The target is the small subunit of a phage terminase from Bacillota: MSMSPEQKEVNKIIKNTIKEMQEVNTYKPQFDATVKIYAETQQIYNRAYKDFIISGGKMMEEYTNNSGFTNIRKTATYLAIENLRSDLVNYRNILGLTPLGLKKINDEMKAKKKTSKLTQVMSKNG

The starting binder is a 119-residue nanobody: QVQLVESGGGLVQAGGSLRLSCGASGTTFSSYLMGWYRQASGKQRELVASISTDGITVYADSVKGRFTISRDNAKNTVYLQMNSLKPEDTAVYYCKASRLEDSFQYDYWGQGTQVTVSS

This is the structural model for those sequences.
């Protein structure tokens, strides 16, 4: 009947993300699917990070393989956090919410505008 | 090597406020996960608050809404603002710094500062 706390958090992230995009003029309805997956990924990251801290913040663990050799590896929780963090940066770049992502979108807009002007000039002469 | 020094503890009446500070030396403070832990007499050390290198905070449920963790990387300092203090907040408060480097996790602890909340 009521929305889960997780879904409520995702909806808040969607709303805030769209607001951020509007502030830098990158929002279009065509981004709504990407905003949704970004928000879902951010919610998962927030939960995983909280669990990581509460469980002691262990980044590395020892494990012994079937041959008896002991090695050091990232904990599953920390590895998930690293992967989610990388994904979140990628989504923010795509949405124009990083300096690099914003520059790339703006550069693409300049290139389209330049091409359109050339096409108009060629049409007038032809 | 990181050295951590806590300050700001003391005796305070219930409902009062304290601000704990933890100064770090000998390192690039901005690369460390920072946290505050506490240990009441006869109990296990427990998380109070944590702040990541990216500024993401986690709070224990018992302090959420009353305590605020923050960091100032320019001053190599992490803070814990404690408001609306209760007698059950009485404990030794410890600063912790954690970092992963070359597949090894390095954890550093301060000596602790006593917080006593009288009713």
């Amino acid at each position: 009947m009521s929305m889960s706390p997780e879904q409520k958090e995702v909806n808040k992230i969607i709303k805030n993300t769209i607001k951020e995009m509007q502030e830098v003029n990158t929002y279009k309805p065509q981004f709504d699917a990407t905003v949704k997956i970004y928000a879902e990924t951010q919610q998962i990251y927030n939960r995983a990070y909280k669990d990581f801290i509460i469980s002691g913040g262990k980044m590395m663990e020892e494990y012994t393989n079937n041959s008896g050799f002991t090695n050091i590896r990232k904990t599953a929780t920390y590895l998930a956090i690293e992967n989610l963090r990388s994904d979140l940066v990628n989504y923010r770049n795509i949405l124009g919410l990083t300096p690099l992502g914003l520059k790339k979108i703006n550069d693409e807009m300049k290139a389209k505008k330049k091409t359109s002007k050339l096409t108009q000039v060629m049409s007038k002469n032809g | 090597q990181v050295q951590l020094v806590e300050s700001g503890g003391g005796l305070v009446q219930a409902g009062g406020s304290l601000r704990l500070s933890c100064g770090a030396s000998g390192t690039t403070f901005s690369s460390y996960l920072m946290g505050w832990y506490r240990q009441a007499s006869g109990k296990q050390r427990e998380l109070v608050a944590s702040i990541s290198t990216d500024g993401i905070t986690v709070y224990a449920d018992s302090v959420k809404g009353r305590f605020t963790i923050s960091r100032d990387n320019a001053k190599n300092t992490v803070y814990l603002q404690m408001n609306s203090l209760k007698p059950e907040d009485t404990a030794v408060y410890y600063c912790k710094a954690s970092r992963l480097e070359d597949s090894f996790q390095y954890d550093y602890w301060g000596q602790g500062t006593q917080v006593t909340v009288s009713s």

The site spans the target's helical residues Tyr49, Lys50, Ile53, Tyr78 and Arg85, and its stretch from Gly57 to Met60. Binder Leu33 in CDR1, framework Leu47 and much of CDR2 gather around target Tyr49 and Ile53, while CDR3 rests on target Met59. Numbering runs sequentially along each chain and follows no antibody scheme. All structures and shifts in binding described here are predictions, not measurements.

What does Ser52Ile/Ser103Phe do to the starting binder, which serves as the baseline? The variant ranks lower. Binder Ser52 in CDR2 lies against target Tyr49, while Ser103 in CDR3 only grazes target Met60 and Ile72. With both enlarged, no reliable binding arrangement emerges, and neither change can be blamed alone.

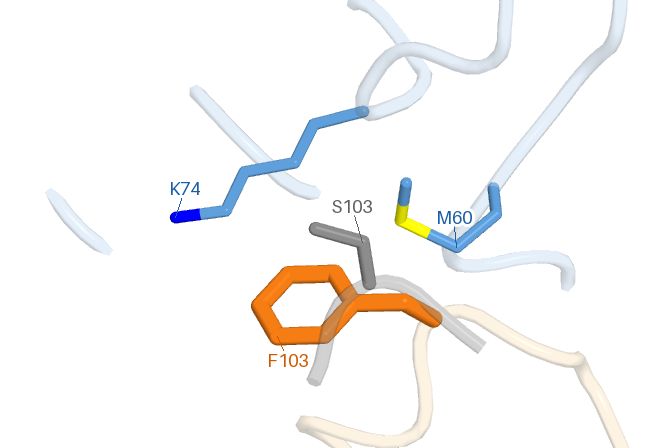
Ser103Phe is overlaid on the earlier pose near target Met60 and Lys74, with the old side chain gray, the new one orange and target residues blue. In every panel, a dashed line is a polar contact in that particular model; the text goes by what most predictions agree on, which may be fewer bonds.

How does Ser50Gly in CDR2 fare? Predicted affinity is far lower. The serine touches target Ile53, and without it the binder cannot be placed with confidence. Glycine removes the side chain and loosens the backbone, either of which may matter.

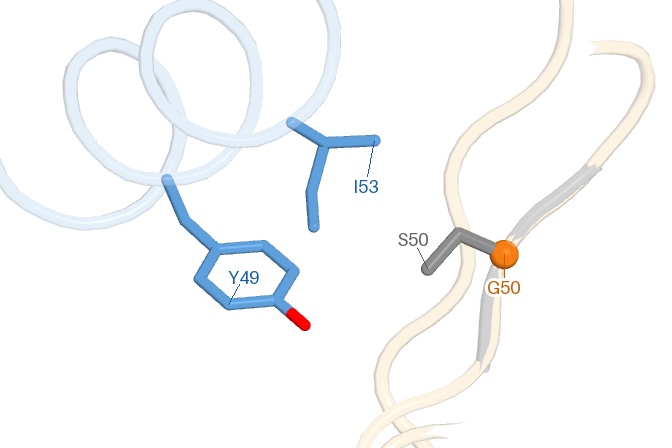
Ser50Gly is laid onto the earlier pose beside target Tyr49 and Ile53.

What comes of Leu33Ile in CDR1? It ranks higher and becomes the baseline. Leucine touches target Tyr49 and Ile53, whereas isoleucine keeps Tyr49 and trades Ile53 for Phe52. The two side chains are equal in size, so the gain probably reflects a shape better suited to these aromatic rings.

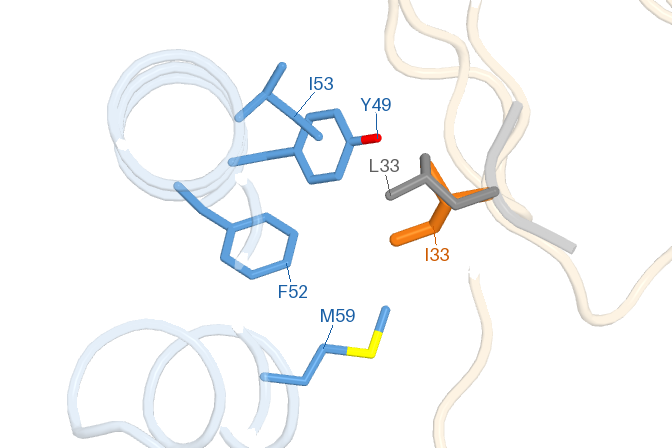
Leu33Ile is shown with target Tyr49, Phe52, Ile53 and Met59.

Where does Ser98Arg/Ser103Asp in CDR3 leave the design? The pair is strongly disfavored by the calculation. Both serines are peripheral, with Ser98 brushing target Met59 and Ser103 brushing target Met60 and Ile72. Charges may suit these nonpolar neighbors poorly, but the variant's placement is too uncertain to tell.

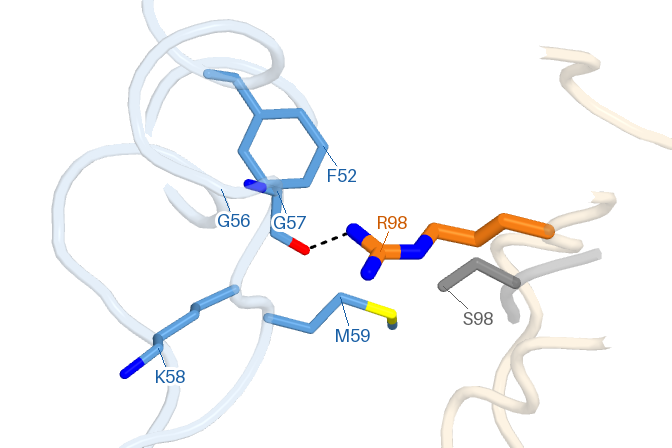
Ser98Arg appears with target Phe52 and Gly56 through Met59.

How does Arg99Ser/Ser103Tyr, also in CDR3, compare? It ranks far worse. Binder Arg99 makes only glancing contact with target Met59, as Ser103 does with target Met60 and Ile72. Such light contacts do not explain the drop, and the variant yields no dependable complex to inspect.

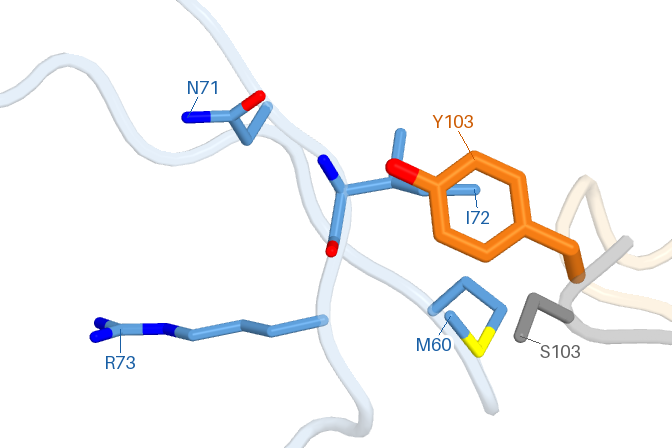
Ser103Tyr is overlaid on the earlier pose near target Met60, Asn71, Ile72 and Arg73.

What is the effect of Ser52Leu? The modelled interaction gets much weaker. In the baseline, Ser52 sits against target Tyr49 and shares a backbone hydrogen bond with it. Leucine instead meets target Lys50 in a different binding orientation, suggesting that the original arrangement cannot house it.

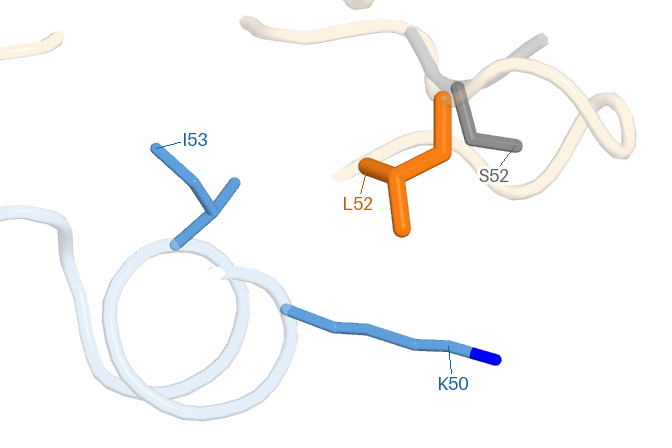
Ser52Leu is shown near target Lys50 and Ile53, with the old binder laid onto the new pose.

And what of Ser52Phe? It ranks far below the baseline. A large ring replaces the small serine next to target Tyr49, and no trustworthy pose results. Crowding is a plausible cause.

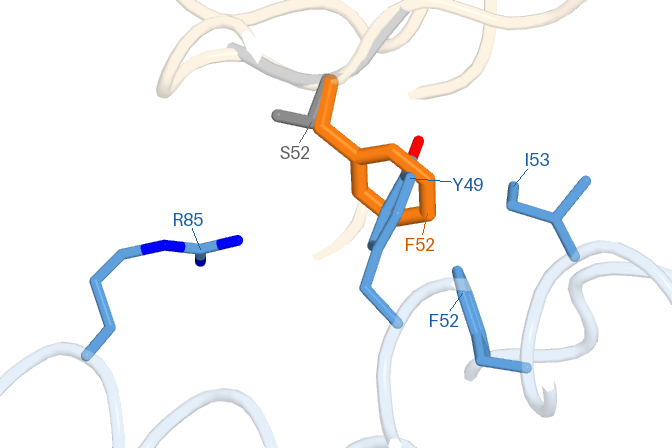
Ser52Phe is laid onto the earlier pose among target Tyr49, Phe52, Ile53 and Arg85.

What happens with Ser50Trp/Ser52Arg? Predicted affinity falls sharply. In this baseline both binder residues hydrogen-bond with target Tyr49, and Ser50 also touches target Ile53. Two bulky replacements probably overfill that space, although the variant's own contacts cannot be established.

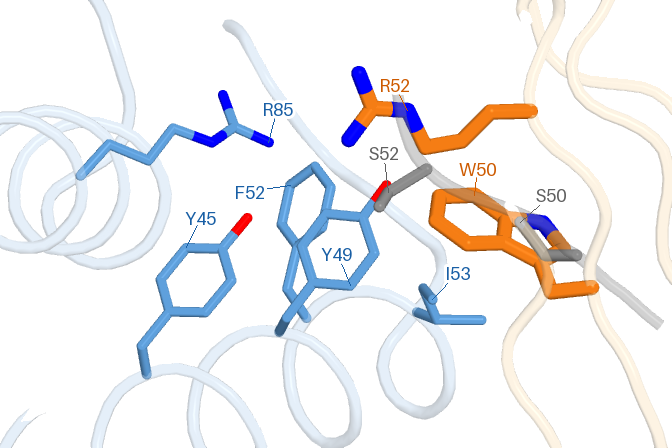
Ser50Trp/Ser52Arg is shown with target Tyr45, Tyr49, Phe52, Ile53 and Arg85.

How does Ile33Phe/Asp54Thr fare? It is favored by the calculation, and both changes pass into the baseline. Phe33 keeps the contacts with target Tyr49 and Phe52 and adds Met59, Tyr78 and Ile81, a hydrophobic patch well suited to an aromatic ring. In CDR2, Thr54 gives up aspartate's salt bridge to target Arg85, but rests against that residue and retains a hydrogen bond to target Tyr45.

Neighbors adjust too. Binder Ile51 gains a backbone hydrogen bond to target Tyr49, Ser52 a hydrogen bond to target Tyr45, and Ile56 a contact with target Asn46, while Val58 loses touch with target Ile53. The ring's wider reach is an appealing explanation, but this trial does not separate the two changes.

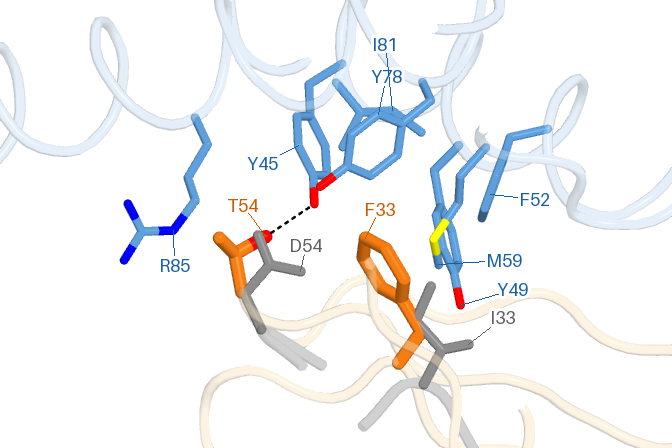
Ile33Phe/Asp54Thr is shown among target Tyr45, Tyr49, Phe52, Met59, Tyr78, Ile81 and Arg85.

What does Ile56Leu do in CDR2? The design ranks far lower. Either side chain lies against target Tyr45, Asn46 and Tyr49, but with leucine the hydrogen bond from binder Ser52 to target Tyr45 disappears. Altered branching may nudge the loop, though the contacts hardly account for so large a drop.

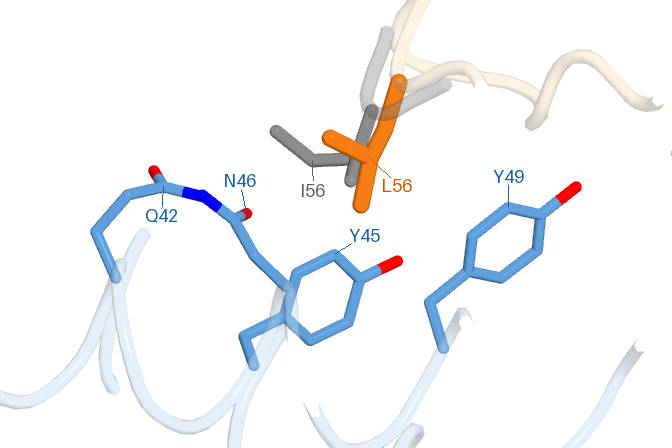
Ile56Leu appears beside target Gln42, Tyr45, Asn46 and Tyr49.

Where does Ser50Val rank? It ranks far worse, and its position on the target is unresolved. Serine touches target Ile53 and hydrogen-bonds to target Tyr49. Valine is bulkier and has no hydroxyl, so it may disturb both the fit and the bond.

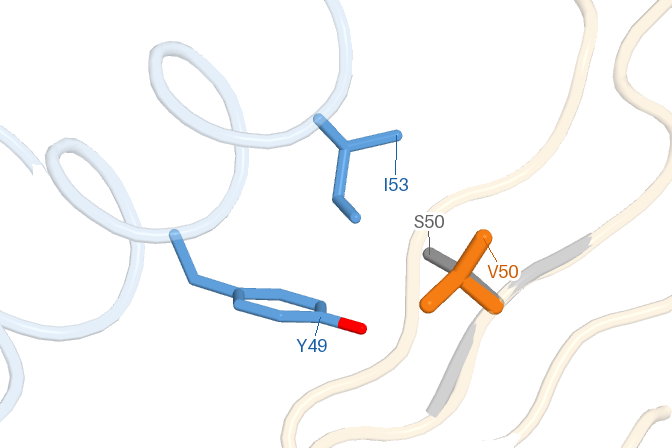
Ser50Val is overlaid on the earlier pose with target Tyr49 and Ile53.

How about Ser50Glu? The calculation strongly disfavors it and settles on no credible complex. Glutamate can accept hydrogen bonds, but it is long and charged. The spot beside target Tyr49 and Ile53 seems to call for a small, neutral hydroxyl side chain, which none of the replacements provides.

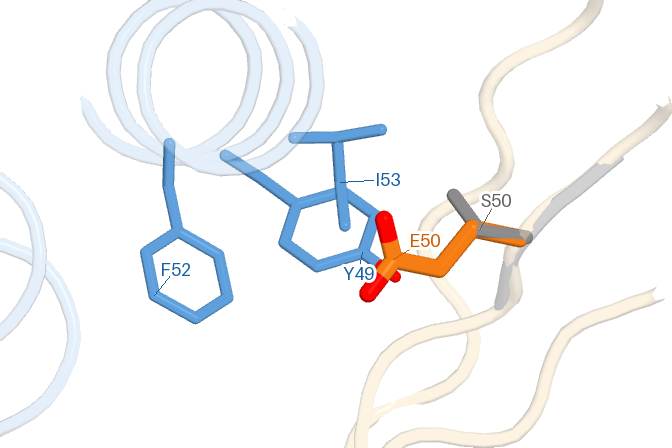
Ser50Glu is laid onto the earlier pose near target Tyr49, Phe52 and Ile53.

What follows from Ile56Pro? The modelled interaction gets far weaker. Isoleucine covers target Tyr45, Asn46 and Tyr49, whereas the proline variant has no well-defined placement. Proline's shorter reach and constrained backbone may both work against this part of CDR2.

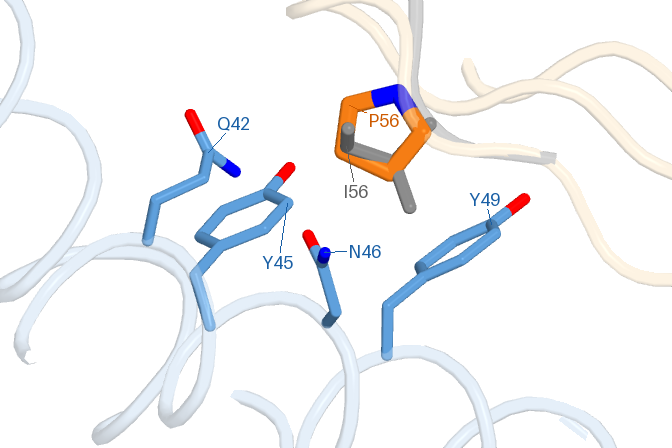
Ile56Pro is overlaid on the earlier pose beside target Gln42, Tyr45, Asn46 and Tyr49.

How does Ser52Ile/Ile56Asn compare with the baseline? Predicted affinity is much lower. Both new residues still touch target Tyr45 and Tyr49, and Asn56 forms a hydrogen bond to target Asn46, but position 52 loses its bonds to both tyrosines. Binder Thr54 also loses its bond to target Tyr45 and its contact with target Arg85, and Phe33 parts from target Ile81. One new polar contact apparently cannot repay these losses.

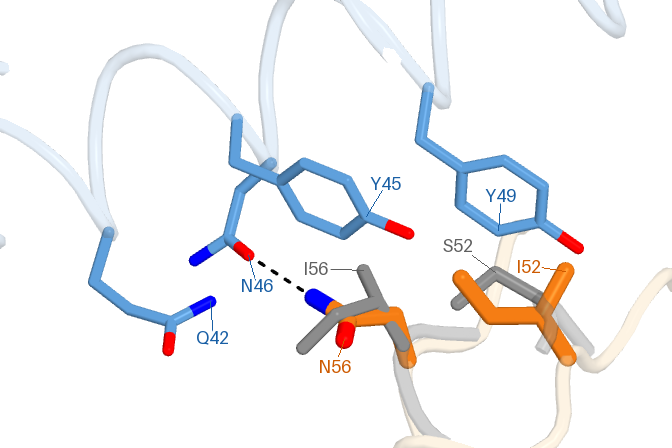
Ser52Ile/Ile56Asn is shown with target Gln42, Tyr45, Asn46 and Tyr49.

What is the result of Ile51Ala in CDR2? It ranks lower. The backbone hydrogen bond to target Tyr49 survives, so the contacts do not explain the result. The isoleucine side chain may help support the nanobody's own structure.

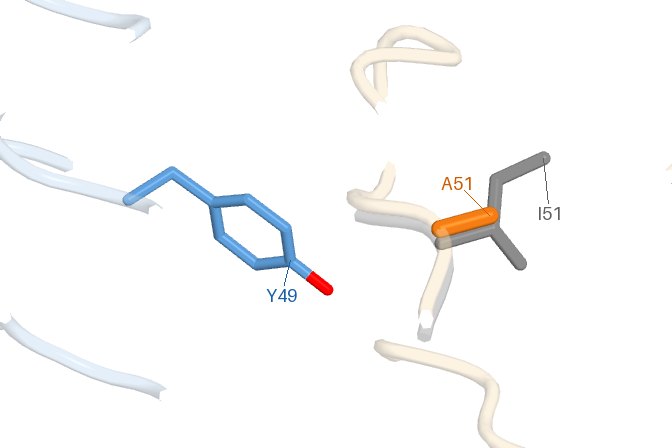
Ile51Ala appears next to target Tyr49.

What does Ser52Gln/Thr54Trp bring? It ranks worse than the baseline. Gln52 preserves serine's contacts and hydrogen bonds with target Tyr45 and Tyr49. Trp54 reaches target Leu88 and Val89 but gives up threonine's contacts with target Tyr45 and Arg85, while binder Phe33 loses target Ile81. The exchange seems unprofitable, though either change could be responsible.

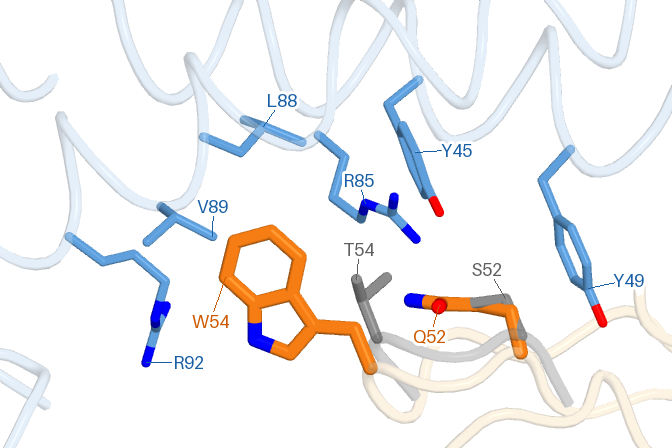
Ser52Gln/Thr54Trp is shown with target Tyr45, Tyr49, Arg85, Leu88, Val89 and Arg92.

The best design overall carries Leu33Phe/Asp54Thr relative to the start. It ranks far higher than the starting binder, and its interface is predicted with moderate confidence.

Its sequence is: QVQLVESGGGLVQAGGSLRLSCGASGTTFSSYFMGWYRQASGKQRELVASISTTGITVYADSVKGRFTISRDNAKNTVYLQMNSLKPEDTAVYYCKASRLEDSFQYDYWGQGTQVTVSS

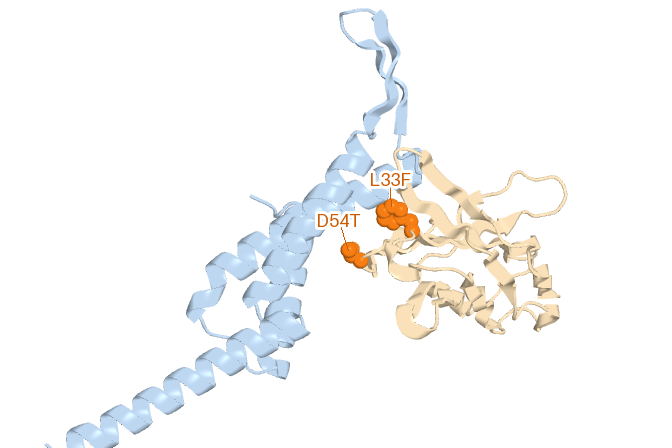
The whole complex shows the target in pale blue and the binder in pale orange, with the side chains of binder Phe33 and Thr54 as orange spheres.

Against this target, the predictions favor a hydrophobic side chain at binder position 33 beside a closely fitted CDR2. Phenylalanine there spans the target's Tyr49, Phe52, Met59, Tyr78 and Ile81, and is favored together with a compact, polar threonine at binder position 54, even without a salt bridge. Around target Tyr45 and Tyr49, the preferred binder residues are small, hydrogen-bonding serines at 50 and 52 and isoleucines at 51 and 56. Binder Leu47, Val58 and Leu100 add nonpolar contacts, and Gln105 hydrogen-bonds to the backbone of target Gly57 and Met59, though no trial tests these four.

The predictions argue against removing or enlarging the side chain at binder position 50, placing bulky hydrophobic residues at 52, trimming 51, or replacing Ile56, even with leucine. The paired CDR3 changes that add charges or aromatic bulk at the edge of the interface are also disfavored.